# Reading a nanobody interface, one edit at a time

The target was PTS sugar transporter subunit IIB from Secundilactobacillus.

Target sequence: MDIRLARIGSRLLPKQVASGWVKVTMPNRILIVSNRVVKDHLYQTLMLQSVPSGIEANVMTVKKMLAVYQDPRFDTFKPLLLTETAKDMAKLVKAALI

Starting nanobody, numbered sequentially rather than by an antibody scheme: QVQLVESGGGLVQPGRSLRLSCAASGYTFKGEDLAWYRQAPGKQRELVASIDLYDDTDYADSVKGRFTISRDNGKNTVYLQMNSLKPEDTAVYYCNVIHRGYWGQGTQVTVSS

Co-folded model of the target and the binder:
Amino acid sequence: MDIRLARIGSRLLPKQVASGWVKVTMPNRILIVSNRVVKDHLYQTLMLQSVPSGIEANVMTVKKMLAVYQDPRFDTFKPLLLTETAKDMAKLVKAALI
Amino acid sequence: QVQLVESGGGLVQPGRSLRLSCAASGYTFKGEDLAWYRQAPGKQRELVASIDLYDDTDYADSVKGRFTISRDNGKNTVYLQMNSLKPEDTAVYYCNVIHRGYWGQGTQVTVSS
């Protein structure tokens, strides 16, 4: 998996992130990693409105992201990786790097 | 052009089974989060079952233990096995690519004696 950008933001996918960072980093996928948002289907629906045309998206837990990151089935993913908090991002960085 | 085509619906008696299929063309299901929704007359469309990129599944409480979502990425198809059907399962069933908003035209399931 080739992570194009990792970003922390309490709003996860604001309009500026969806349009600006996609153009610069050229991702093929947006990965929203949040234990809270996985269970909040209304919020997921609202975030779909910000996903640029032609880019796929997934919402998953921190634990699932750790498993997906190391799985060869997803080696073609070039994601923009989003978390709500620095604490969640630190868990991902520590586990994937170590 | 992306097309999702549902099949396997019909009229069945309570307690019987049906297997729904949804095949995609112009789109690859591998790596995507997929769902089955249903809409009964006069009601809002509701989530029935979902399967994520890692094949973890989730179900509405009303169908847990009776319905099973699965996928075959080699056939580019998602399935809904519906057992122990009840009259309240009567609806049009739609497959869906969750985070893209792609929908099929639906297949009617009618459970009536």

All structures and binding outcomes described here were computed, and none was measured.

## CDR3 beside the target's Q44

The first mutant carried I98→V, in the binder's CDR3 loop, where isoleucine had no consistent contact with the target. In the prediction, the edit left the binder about as sticky as before. Valine, one carbon smaller, only grazed the target's Q44, so there was probably little to gain or lose. The starting sequence remained the template, meaning the best design so far and the basis for the next mutant.

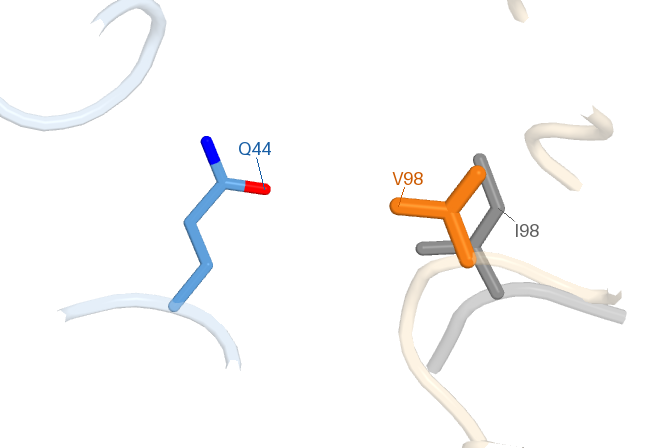
The binder's I98→V edit near the target's Q44, with the old side chain in gray, the new one in orange and target residues in blue. Throughout, dashed lines are the polar contacts of just the one model drawn; only those that persist from model to model count as bonds in the text.

## Aspartates facing the target's K64 and N58

In CDR2, D52→L replaced an aspartate that lay against the target's helical K64 and formed a salt bridge with it. Predicted engagement of the target waned sharply, and the edit was dropped. The mutant could not be placed on the target with confidence. Leucine is similar in size to aspartate but cannot pair with lysine's positive charge, which makes the missing salt bridge a likely cause.

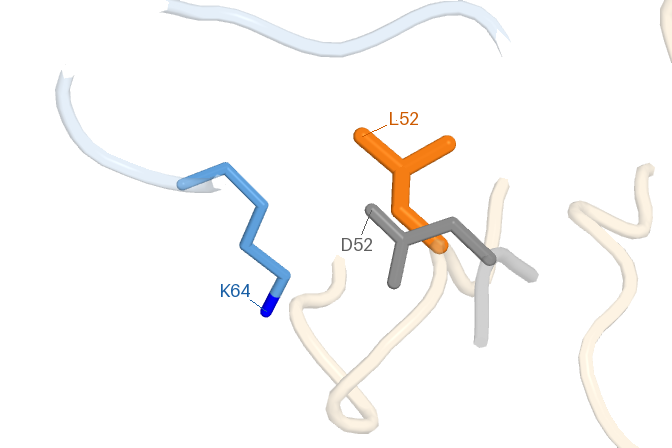
The binder's D52→L edit beside the target's K64.

D33→S changed a CDR1 aspartate that hydrogen-bonded to N58, on a target strand. This variant showed far poorer predicted binding and was set aside. No reliable pose emerged. Serine can form hydrogen bonds too, but it may have lacked the reach or the charge needed here.

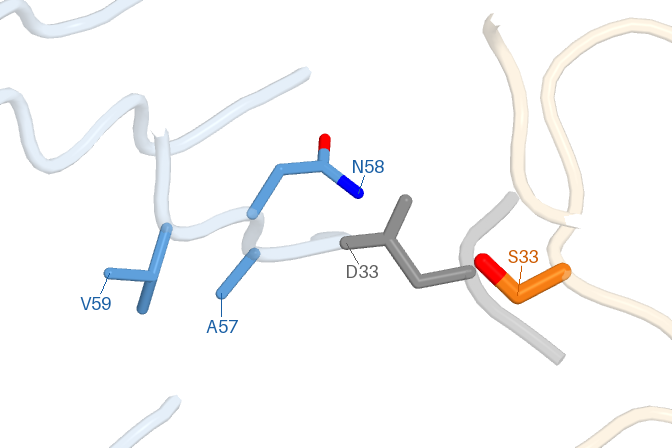
The binder's D33→S edit with the target's A57, N58 and V59.

D33→I exchanged the same partner of the target's N58 for a branched hydrocarbon. The computed verdict was that it seemed to hurt binding badly, again without a trustworthy pose. Isoleucine's side chain cannot hydrogen-bond at all. With both a polar and a greasy substitute faring poorly, aspartate's particular chemistry appeared to matter, and the template kept it.

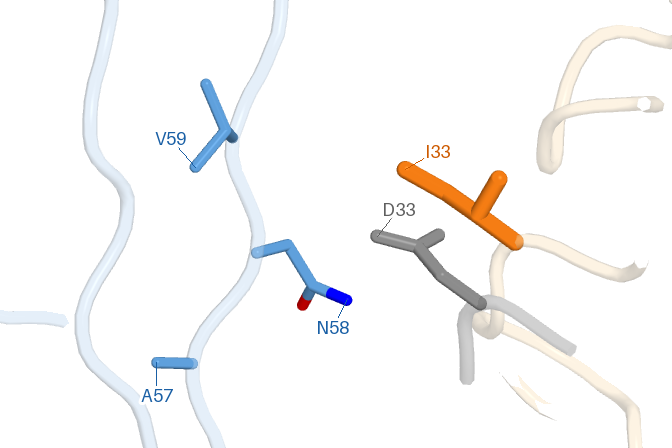
The binder's D33→I edit with the target's A57, N58 and V59.

## CDR2 along a target helix

Y54→F removed the hydroxyl from a CDR2 tyrosine that rested on the target's K64, A67, V68, D71 and F74. With this edit included, the binder was predicted to fall far short of the template, so tyrosine stayed. The mutant's placement was too uncertain to read, and the original contacts did not explain so large a loss, since they included no hydrogen bond from that hydroxyl.

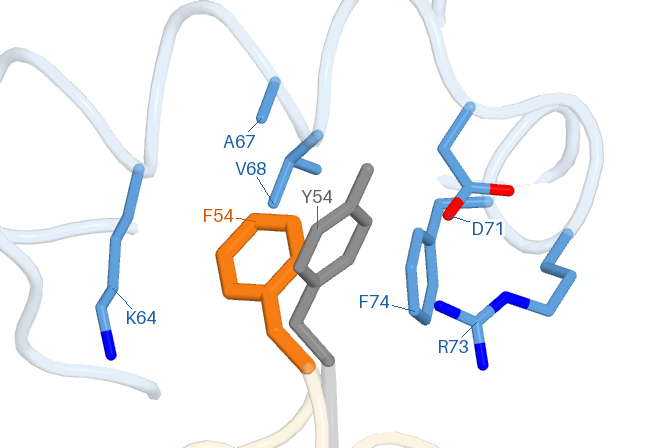
The binder's Y54→F edit among the target's K64, A67, V68, D71, R73 and F74.

## CDR1 between the target's R29 and E56

E32→Q swapped a CDR1 glutamate for its neutral amide counterpart. The glutamate had formed a salt bridge with the target's R29 while pressing against the target's E56, another negative charge. Given this edit, the model expected improved binding, and the mutant became the template.

Q32 still lay against E56, though the salt bridge was gone. Relief from the repulsion between two acids apparently outweighed the lost attraction. A salt bridge is best judged together with the other charges around it.

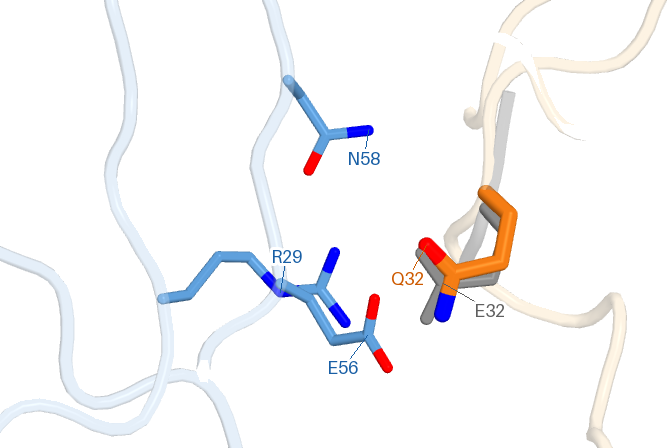
The binder's E32→Q edit with the target's R29, E56 and N58.

## CDR2's nonpolar and charged neighbors

L53→W enlarged a CDR2 leucine that nestled among the target's M60, V68, F74 and F77. The edit rendered the modelled binder far less sticky toward the target and was discarded. There was no dependable pose to inspect. Tryptophan often suits nonpolar surroundings, but its rigid double ring was plausibly too bulky for the space that leucine filled.

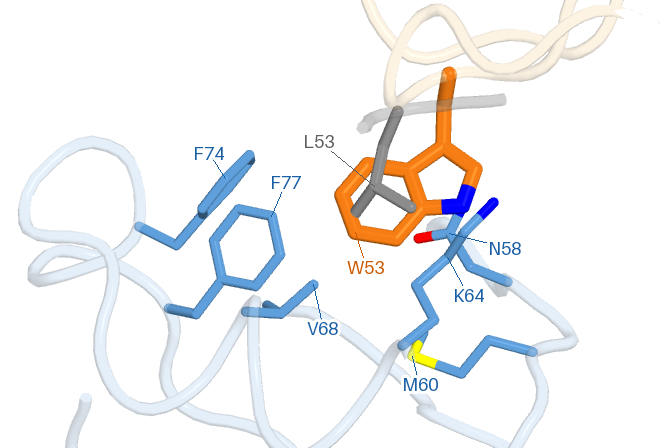
The binder's L53→W edit among the target's N58, M60, K64, V68, F74 and F77.

D55→E lengthened a CDR2 acid that formed a salt bridge with R73, in a target loop. Predicted engagement persisted essentially unchanged, and the template stayed as it was. Glutamate made no lasting contact with the target, which suggested that the bridge to R73 had contributed little.

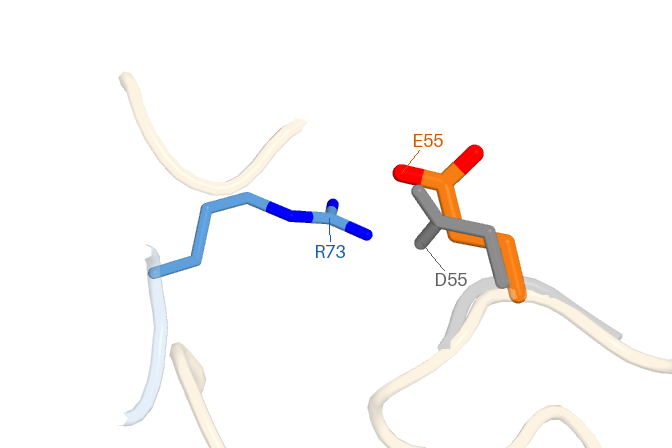
The binder's D55→E edit near the target's R73.

Next door, D56→N neutralized a binder aspartate that leaned on the target's K64 and paired with its charge. The variant showed much poorer computed binding and was not kept. It yielded no convincing pose. Because asparagine closely preserves aspartate's shape, the lost negative charge was the likeliest explanation.

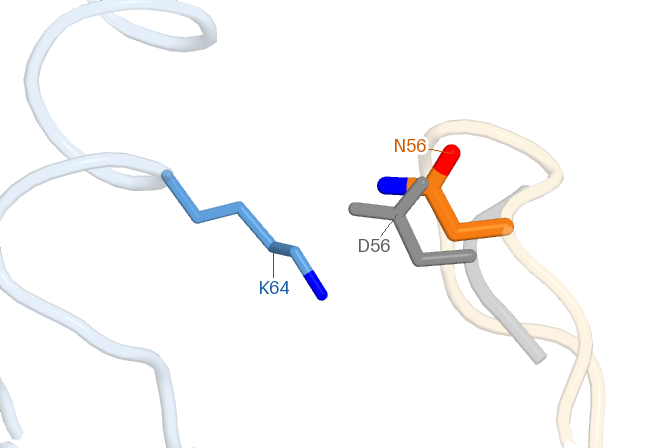
The binder's D56→N edit beside the target's K64.

D55→K reversed the charge of the binder residue that paired with the target's R73. On the model's reading, this seemed roughly binding-neutral, and D55 remained. Lysine found no steady partner, and the binder's Y54 lost touch with the target's D71. Two different edits had now broken the R73 bridge at little apparent cost, perhaps because a charge pair on a loop can be mobile and well screened by water.

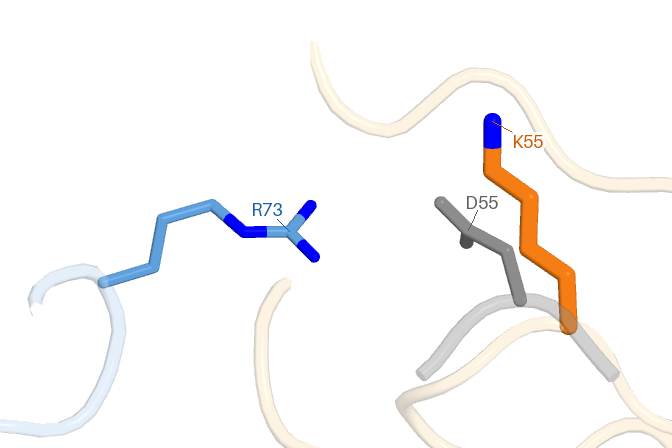
The binder's D55→K edit near the target's R73.

## Around the target's F74 and F77

G31→F added an aromatic side chain in CDR1, where glycine had made backbone hydrogen bonds with the target's R29 and N58. With this edit, binding was expected to improve, and the mutant took over as the template, carrying Q32 along.

F31 retained the backbone bond to N58 and settled against the target's R73, F74 and F77. The bond to R29 disappeared, as did the contact between the binder's L53 and the target's V68. Covering surface that glycine could not reach probably more than repaid those losses.

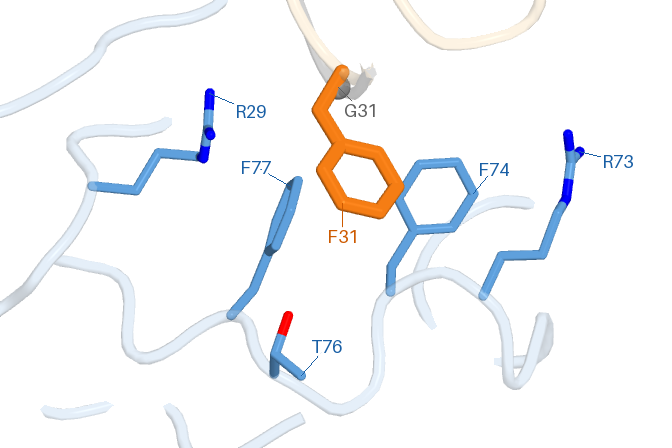
The binder's G31→F edit with the target's R29, R73, F74, T76 and F77.

Y54→M put a flexible, sulfur-containing chain in place of the CDR2 tyrosine lying across the target's K64, A67, V68, D71 and F74. With methionine included, the binder was predicted to outbind the template, and the edit was carried forward with F31 and Q32.

M54 touched the same target residues, but contacts shifted elsewhere. The binder's L53 regained V68, its framework residue Y37 hydrogen-bonded to the target's H41, and its I98 also met H41, while its F31 let go of R73. Methionine's flexibility may have let the whole nanobody seat itself better. Greasiness alone could not account for the gain, given how poorly phenylalanine had fared here on an earlier template.

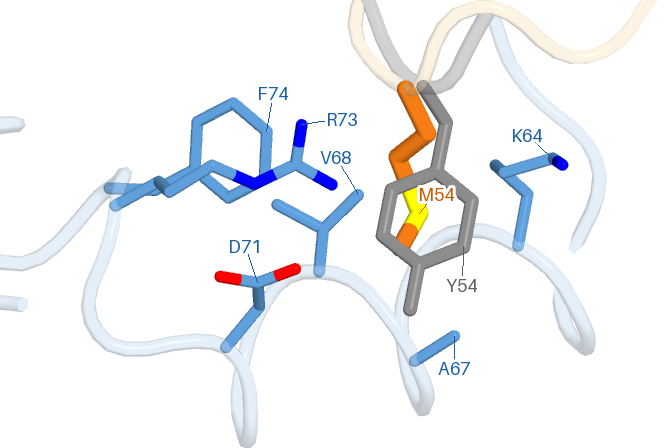
The binder's Y54→M edit among the target's K64, A67, V68, D71, R73 and F74.

## Polar contacts in CDR2 and CDR3

D56→Q placed a longer, neutral side chain where the binder's aspartate formed a salt bridge with the target's K64. The edit made the binder less sticky in the prediction and was rejected. Q56 hydrogen-bonded to K64, while the binder's D33 lost its close packing against the target's N58. A neutral hydrogen bond seemed an incomplete substitute for a charge pair.

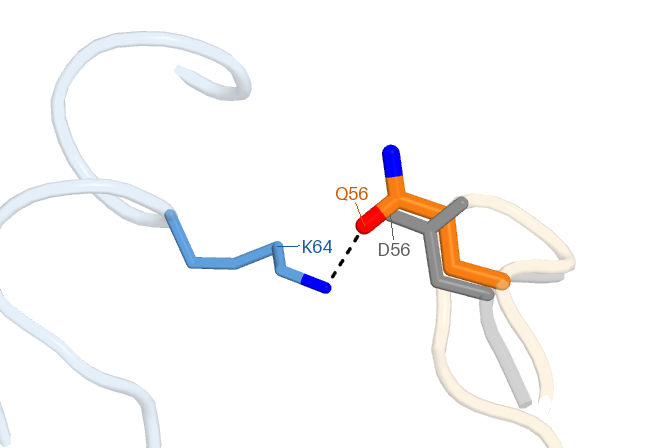
The binder's D56→Q edit beside the target's K64.

In CDR3, H99→K replaced a histidine that, in this template, lay along the target's E56 and A57, hydrogen-bonding to E56 and to the backbone of A57. Modelled engagement fell steeply, so histidine stayed.

Lysine instead hydrogen-bonded to the target's Q44 and touched L48, A57 and V59. The binder's I98 lost its contact with Q44 and its backbone bond to T45, and its D33 no longer pressed against N58. The new contacts apparently could not replace the bonds that a compact histidine ring made to the strand, or offset the disturbance nearby.

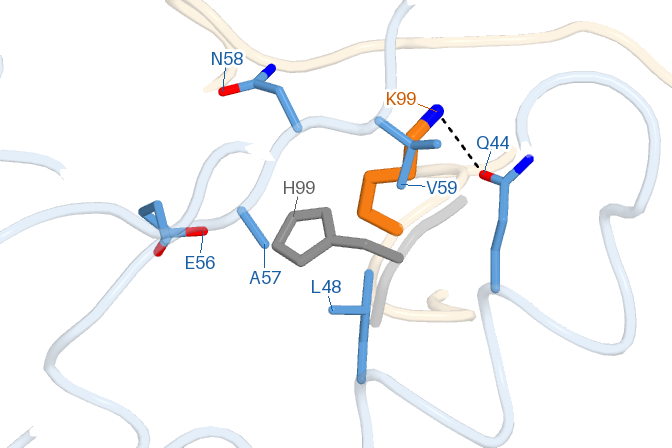
The binder's H99→K edit with the target's Q44, L48, E56, A57, N58 and V59.

D56→I traded CDR2's salt-bridging aspartate for a hydrocarbon opposite the target's K64. This variant showed poorer predicted binding and was left behind. I56 had no stable target contact, and the binder's Y27 and Q32 both parted from the target's E56. CDR2 gained other contacts, from L53 to K64 and from M54 and D55 to R73, but these evidently did not compensate. All three replacements of the binder's D56 removed its charge and lost ground, pointing to a preference for an acid.

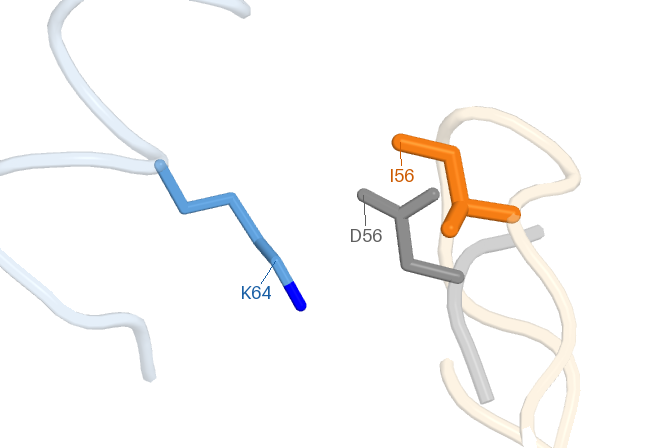
The binder's D56→I edit beside the target's K64.

## CDR1 opposite the target's phenylalanines

F31→D introduced a small acid where the binder's phenylalanine touched the target's F74 and F77 and made a backbone hydrogen bond to N58. By the computed result, the edit seemed about neutral for binding, and the template kept F31.

D31 still contacted both rings, and its backbone bonded to R29 as well as N58. An aromatic side chain therefore appeared unnecessary. The earlier gain may have come from simply having a side chain here, which can both touch the target and restrain a loop that glycine leaves floppy.

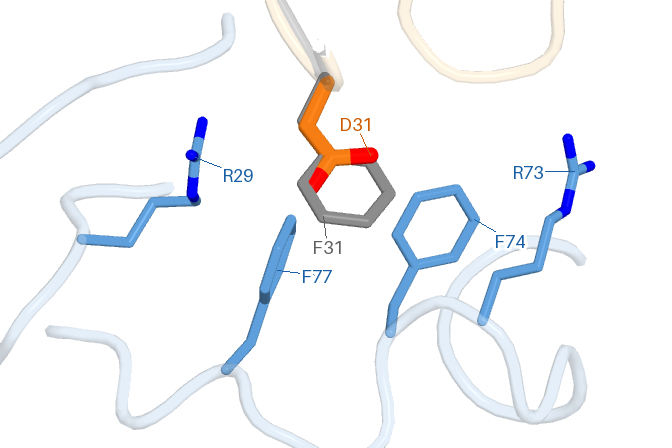
The binder's F31→D edit with the target's R29, R73, F74 and F77.

## CDR3 near the target's T45

G101→S added a small polar side chain to a CDR3 glycine that only brushed the target's T45. As long as serine was present, the binder was expected to underperform the template, so glycine was retained.

S101 made no persistent target contact. The binder's Y37 and I98 both lost the target's H41, and I98 also lost Q44, although the binder's F31 regained R73. The effect was probably indirect, with glycine allowing a loop shape that held other residues against the target helix.

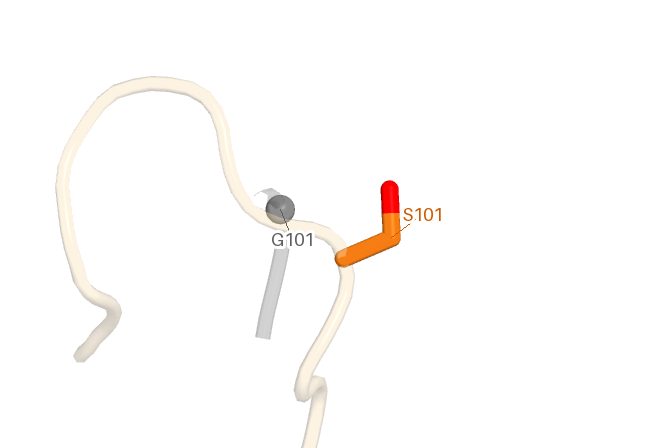
The binder's G101→S edit, with the old binder laid onto the new pose and no target residue close enough to be drawn.

## The whole interface

The best design combined G31→F, E32→Q and Y54→M. Its predicted binding was far better than that of the starting nanobody, and its interface was modelled with confidence.

Final sequence: QVQLVESGGGLVQPGRSLRLSCAASGYTFKFQDLAWYRQAPGKQRELVASIDLMDDTDYADSVKGRFTISRDNGKNTVYLQMNSLKPEDTAVYYCNVIHRGYWGQGTQVTVSS

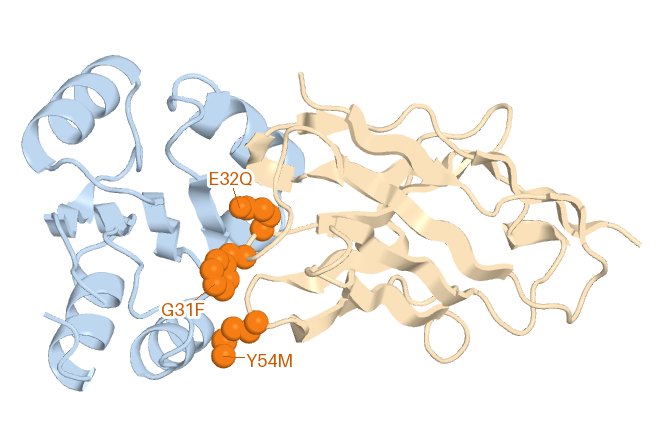
The final complex, with the target in pale blue, the binder in pale orange and the side chains that differ from the start as orange spheres.

Against this target, the predictions favored a CDR2 that combined charge with well-fitted nonpolar side chains. Aspartates at binder positions 52 and 56 paired with the target's K64, while leucine at 53 and a flexible methionine at 54 covered the patch around the target's V68 and F74. In CDR1, they favored a side chain at 31, with phenylalanine and aspartate about equal, a neutral glutamine at 32 beside the target's E56, and aspartate at 33 facing N58. In CDR3, they favored histidine at 99 against the target strand and glycine at 101. The binder's Y27 and R100 also engaged E56, but neither was edited, so their importance went untested.

Binder position 55 tolerated either charge, and 98 accepted valine in the starting design. The changes to avoid, by these predictions, were removing either acid that faced K64, restoring the acid at 32, replacing D33 with serine or isoleucine, and introducing tryptophan at 53, phenylalanine at 54, lysine at 99 or serine at 101.